# Mutations of a minibinder against an Opitutae FCP1 homology domain-containing protein

The target is an FCP1 homology domain-containing protein from an Opitutae bacterium.

Target sequence: MGKLVTFDFDDTLTLPIKDAEGFWVSGGSVPNEKTIATMKEISARGHEIAIVTSRICTEGSKSRINMFVMEHELPVERDTMFTNKEWKADVLEEMGSVLHFDDDKEELERIEAKGISVVEVPHPPGPRR

Starting binder sequence: MTSLEFLKEFDKLAKEKGVDLEELAKKTGIKDMDELLNAIKNAKDEEELLIGYIVFKSFMFERGVSLKEAMKAFKELKERYKEIEQ

In silico complex, binder last:
Amino acid sequence: MGKLVTFDFDDTLTLPIKDAEGFWVSGGSVPNEKTIATMKEISARGHEIAIVTSRICTEGSKSRINMFVMEHELPVERDTMFTNKEWKADVLEEMGSVLHFDDDKEELERIEAKGISVVEVPHPPGPRR
Amino acid sequence: MTSLEFLKEFDKLAKEKGVDLEELAKKTGIKDMDELLNAIKNAKDEEELLIGYIVFKSFMFERGVSLKEAMKAFKELKERYKEIEQ
């Protein structure tokens, strides 16, 4: 029986868009193909995948993430878990996550302190506006 | 056809056909996901399937449809399109 592996959405499964000047632009995104490929490989090994986000749970965010799952054929069967701007570590422990992918170093430190393995997903280097 | 290619093609078709399909979708009386699934399964051509697609997107953005329900309808849309294209 597989284990539960969790992924953040923003800046983990997505990457920000760069403008014509090379700055990362908030409010738009493209798929993070590397992270998506990793997710699919983990799923192919028999593990369950879930998305966990700090976004506030709104119909717009649910729809955006569900469309992304369909668009990129992500192997996710659970509804996205929203922490509504709270830290993820307690939720991940309760869910039984054994491995979590995220770009946020403070989240990863807290998650690792619970004994959950973590993977830091880097942003490409470049200035932000 | 990948899921991305399907979505792009149908979004393009919806844009080209414009408001007329949205008016028709409202007139269908499709009220829930079960009726939507039946309408998709019974679509005879691209235009009927496009109406199903528009209702599907309306449900996604207005109703908080679960991932499981959304995936079921989307899979049916893709499968029916494949059948229509032969």

All structures and effects described here are computed predictions, and none has been measured experimentally.

## Step 1: L67F

L67F comes out far behind the starting design in the prediction. Binder L67, in helix 5, rests against target N66, V69, V76 and E77 and makes a backbone hydrogen bond with D79. The variant cannot be placed reliably, perhaps because a rigid ring is too large for this site.

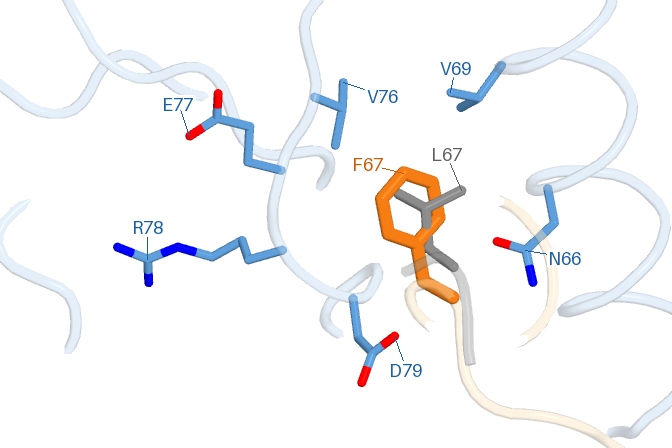
L67F near target N66, V69, V76, E77 and D79, with the old side chain gray, the new one orange and target residues blue. Here and below, any dashes link polar atoms that lie close in one sampled model; only those that persist from model to model count as bonds in the text.

## Step 2: M60F

M60F is predicted to weaken binding greatly. Binder M60, in helix 4, lies against target M67 and M70 and forms a backbone hydrogen bond with S63. No dependable complex emerges with phenylalanine, which may lack the flexibility to fit beside the two methionines.

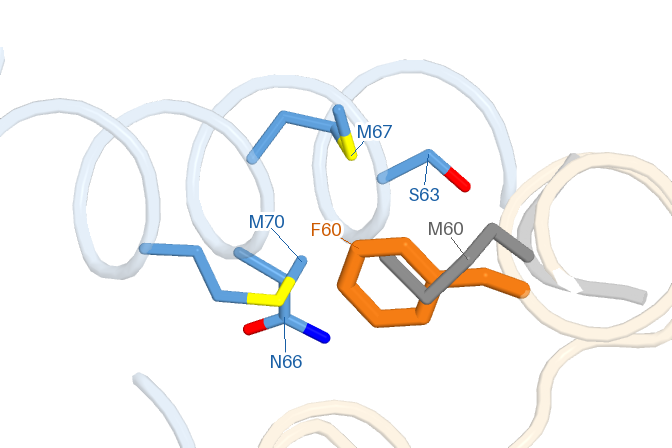
M60F, laid onto the earlier design's pose, with target S63, N66, M67 and M70.

## Step 3: S3A

With S3A, predicted binding is reduced. Binder S3, in helix 1, touches target E71 and E73 and hydrogen-bonds to E73 through both backbone and side chain. Alanine lacks the hydroxyl, a plausible cause of the loss, although the variant's placement is uncertain.

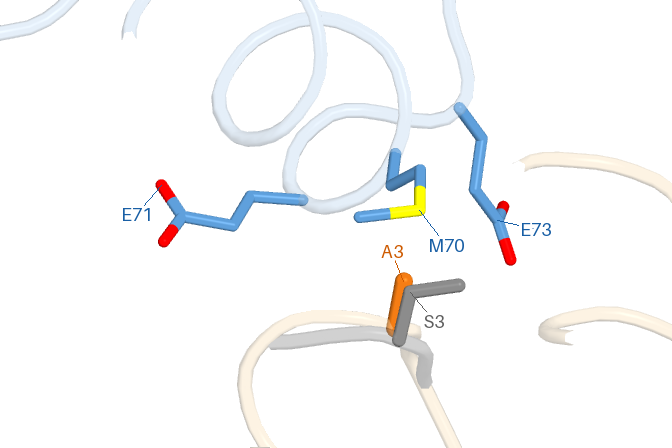
S3A with target M70, E71 and E73.

## Step 4: F61I

F61I leaves predicted binding essentially unchanged and is not kept. Binder F61, in helix 4, contacts target S63 and M67, whereas isoleucine only grazes E59 and S63. The ring's contacts therefore seem to contribute little.

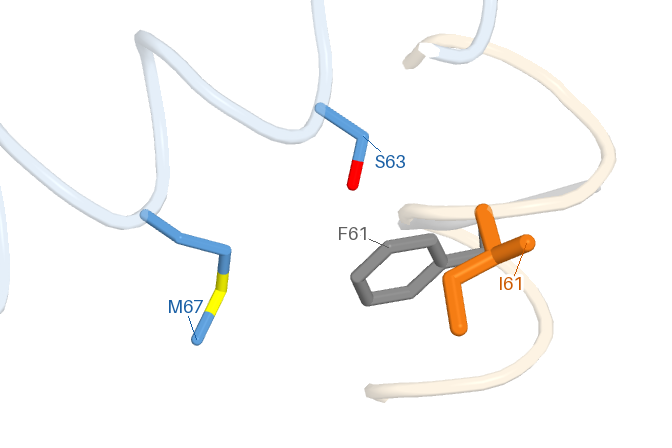
F61I with target S63 and M67.

## Step 5: L67V/A70L

L67V/A70L comes out about level in the prediction and is not adopted. Binder V67 retains target N66 and the backbone bond with D79 but no longer reaches V69, V76 or E77. Further along helix 5, L70 adds target N66 to the M70 contact that alanine makes, and binder M60 gains packing against target S63. These gains may offset the shorter valine, but neither mutation is tested alone.

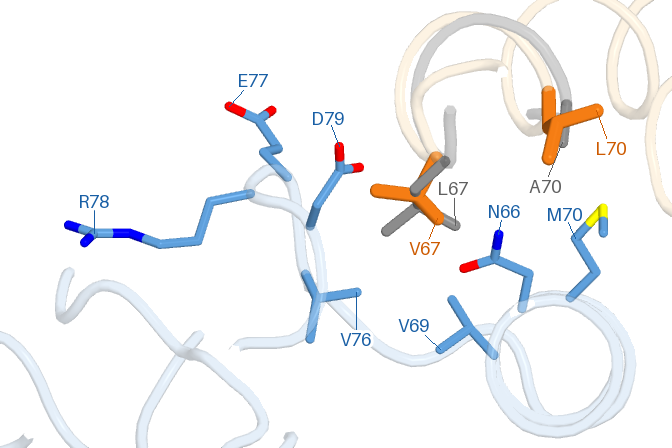
L67V/A70L with target N66, V69, M70, V76, E77 and D79.

## Step 6: G64I

G64I is predicted to weaken binding. Binder G64, in the loop between helices 4 and 5, makes a backbone hydrogen bond with target E59. The variant has no well-defined position on the target. A branched side chain may crowd this close approach or disfavor a turn that glycine allows.

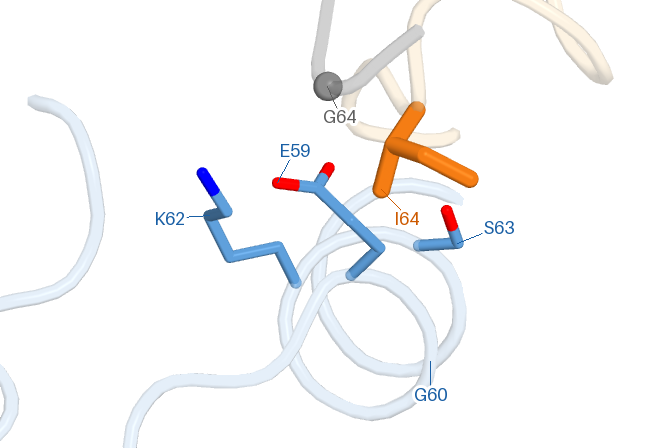
G64I, laid onto the earlier design's pose, with target E59, G60, K62 and S63.

## Step 7: F56L/R63I

F56L/R63I falls behind in the prediction. In helix 4, binder F56 leans on target M70, while L56 makes no lasting contact. Binder residue 63 merely brushes target E59 as either arginine or isoleucine. Binder A70 also loses target M70, and binder M60 loses its backbone bond with target S63. Poorer coverage of M70 is a possible cause, though the two mutations cannot be separated.

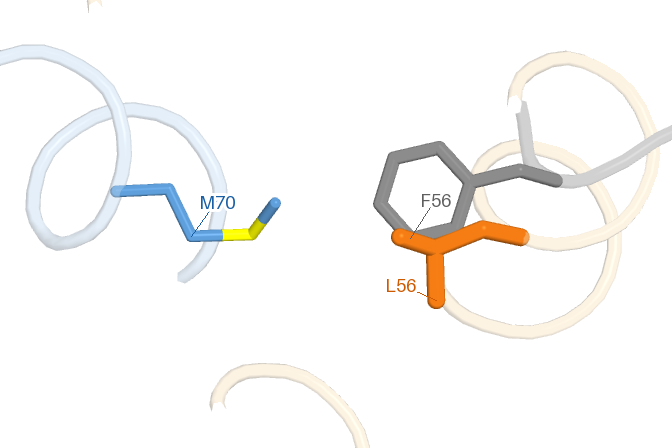
F56L with target M70.

## Step 8: K57R/F74E

Predicted binding is greatly reduced by K57R/F74E. Binder K57, in helix 4, has no persistent target contact, but F74, in helix 5, sits against target M70. The variant yields no reliable arrangement. A carboxylate would suit this nonpolar spot poorly, although K57R may also contribute.

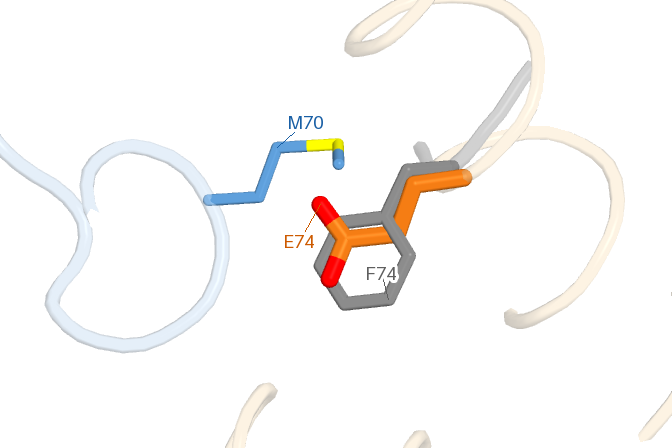
F74E with target M70.

## Step 9: L67D

L67D is predicted to weaken binding severely. It replaces the binder leucine beside target V69 and V76 with a short, charged side chain, and the complex becomes uncertain. Lost hydrophobic contact and repulsion from target E77 and D79 are both plausible causes.

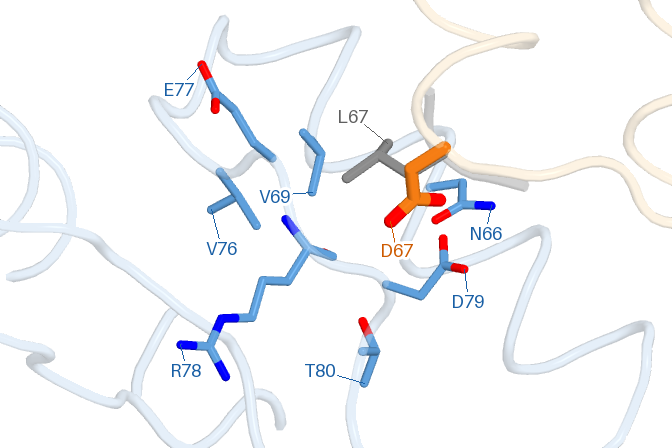
L67D, laid onto the earlier design's pose, with target N66, V69, V76, E77 and D79.

## Step 10: M71K

M71K comes out ahead in the prediction and replaces the starting design as the best design so far. Binder M71, in helix 5, contacts target M70. Lysine instead hydrogen-bonds to the backbone of target V76 and forms a salt bridge with E77. Its long, positively charged side chain suits this acidic loop, apparently enough to outweigh the loss of M70 contact by both binder residues 71 and 60.

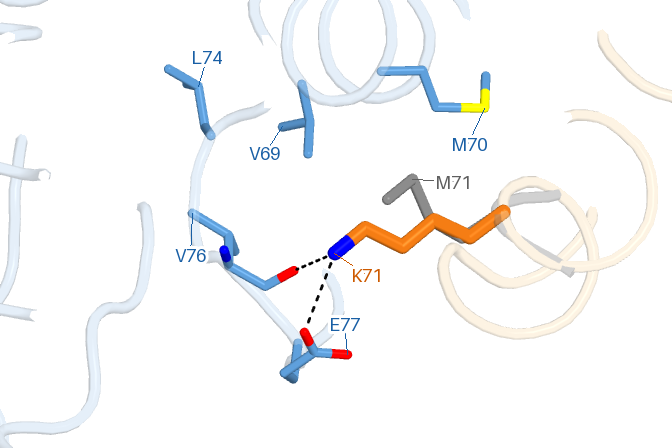
M71K with target V69, M70, L74, V76 and E77.

## Step 11: M60Q

Added to the M71K design, M60Q comes out far behind in the prediction. Binder M60 here rests against target M67, and the glutamine variant cannot be positioned with confidence. Glutamine is similar in length but polar, so it may be a poorer partner for the target methionine in this design.

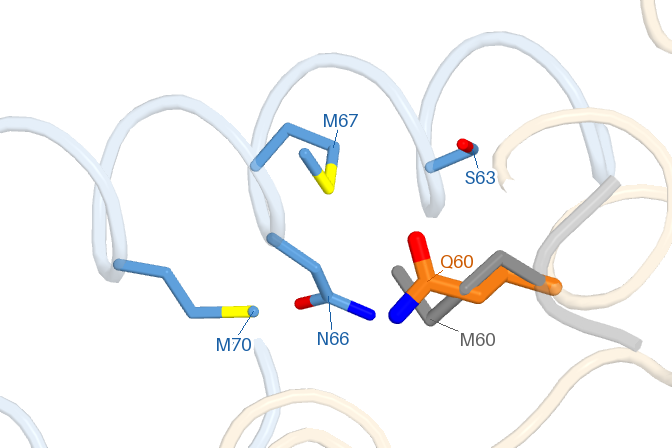
M60Q with target S63, N66, M67 and M70.

## Step 12: K57R/L67F

With K57R/L67F, predicted binding is sharply reduced. Binder K57 still has no regular target contact, while L67 occupies the site formed by target N66, V69, V76 and E77. No trustworthy complex results. L67F alone has a similar effect in step 1 and could account for the loss, leaving the role of K57R unresolved.

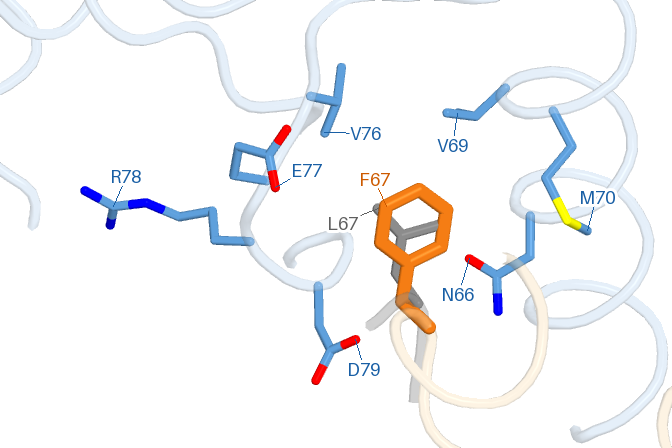
L67F with target N66, V69, V76, E77 and D79.

## Step 13: L4K

L4K is predicted to strengthen binding and joins M71K in the best design so far. Binder residue 4, in helix 1, lies against target E71 as either leucine or lysine. No new salt bridge appears, so the contacts do not explain the gain. General attraction between lysine and the acidic surface is one possibility.

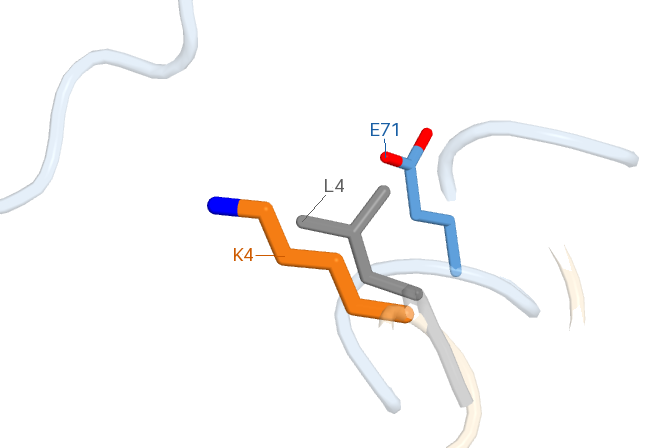
L4K with target E71.

## Step 14: E9K/T28S

Predicted binding is improved by E9K/T28S, and both mutations are carried forward. Neither binder position, in helices 1 and 2 respectively, touches the target consistently before or after, and binder S3 loses a hydrogen bond to the backbone of target M70. The contacts offer no explanation. A more positive overall charge or an effect on the binder's fold could be responsible, and neither mutation can be credited alone.

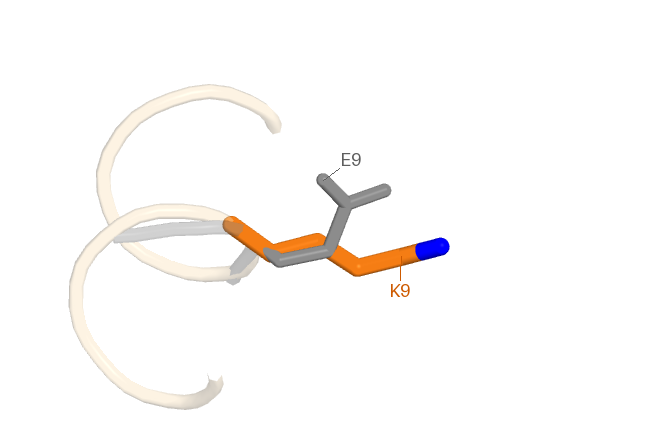
E9K, with no target residue close enough to be drawn.

## Step 15: L7M/M60Q

L7M/M60Q leaves predicted binding about the same and is not retained. In helix 1, binder M7 keeps leucine's contacts with target M67 and E71 and adds M70. Binder Q60 exchanges methionine's packing against target S63 and M67 for glancing contacts with E59, S63, N66, M67 and M70, while binder F61 gains target G60. M7 may compensate for the glutamine, but three other mutations have been kept since step 11 and could also explain this tolerance.

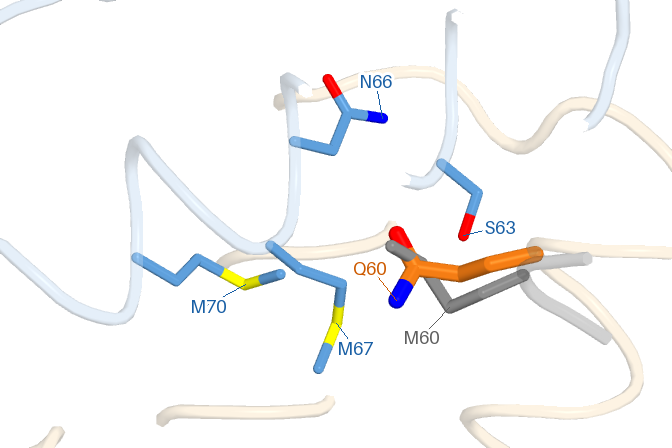
M60Q with target S63, N66, M67 and M70.

## Step 16: F6L/R63K

F6L/R63K comes out behind the best design so far in the prediction. Binder residue 6, in helix 1, has no sustained target contact in either form, and K63 loses arginine's faint contact with target E59. Binder M60 gains target N66 and binder K78 forms a salt bridge with target E73, so the contacts do not readily account for the decline. The smaller L6 might disturb the binder's own packing.

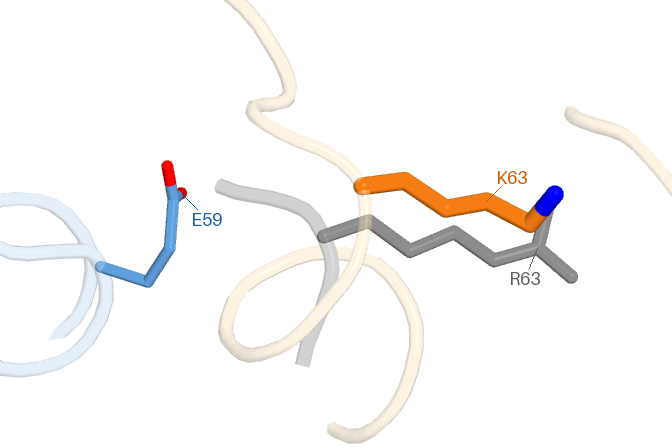
R63K with target E59.

## Final design

The best design overall carries L4K/E9K/T28S/M71K. It comes out far ahead of the starting design in the prediction, and its interface is modelled with confidence.

Final binder sequence: MTSKEFLKKFDKLAKEKGVDLEELAKKSGIKDMDELLNAIKNAKDEEELLIGYIVFKSFMFERGVSLKEAKKAFKELKERYKEIEQ

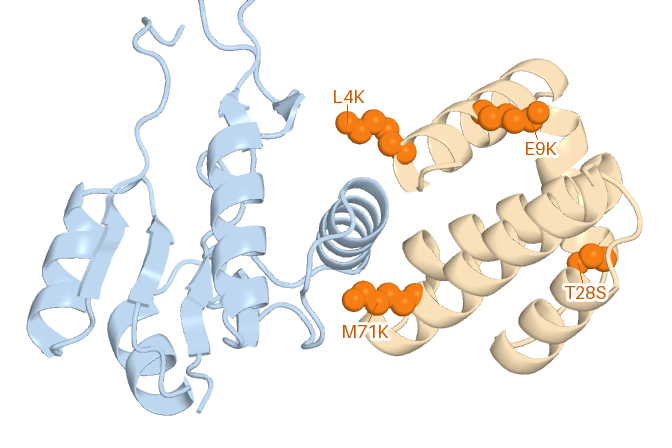
The final complex, with the target pale blue, the binder pale orange and side chains that differ from the start as orange spheres.

## What the predictions favor against this target

The predictions favor nonpolar side chains over target M67 and M70, supplied by binder L7, F56, M60, A70 and F74. Methionine is the safest choice at binder position 60, where phenylalanine is strongly disfavored and glutamine is tolerated in only one combination. F56 and F74 appear worth keeping, although each is changed only as part of a pair. Binder position 61 accepts phenylalanine or isoleucine.

Binder position 67 favors a medium-sized aliphatic side chain beside target V69 and V76. Leucine fits, and valine is tolerated together with A70L. In the preceding binder loop, glycine is preferred to isoleucine at position 64, and V65 makes a backbone hydrogen bond with target N66.

The target's acidic residues favor hydrogen-bond donors and positive charge: binder S3 for target E73, K4 beside target E71, and K71 for target E77 and the V76 backbone. E9K/T28S adds a predicted gain without direct contact.

The predictions argue against phenylalanine at binder positions 60 and 67, aspartate at 67, removal of the S3 hydroxyl and, less certainly, negative charge at 74.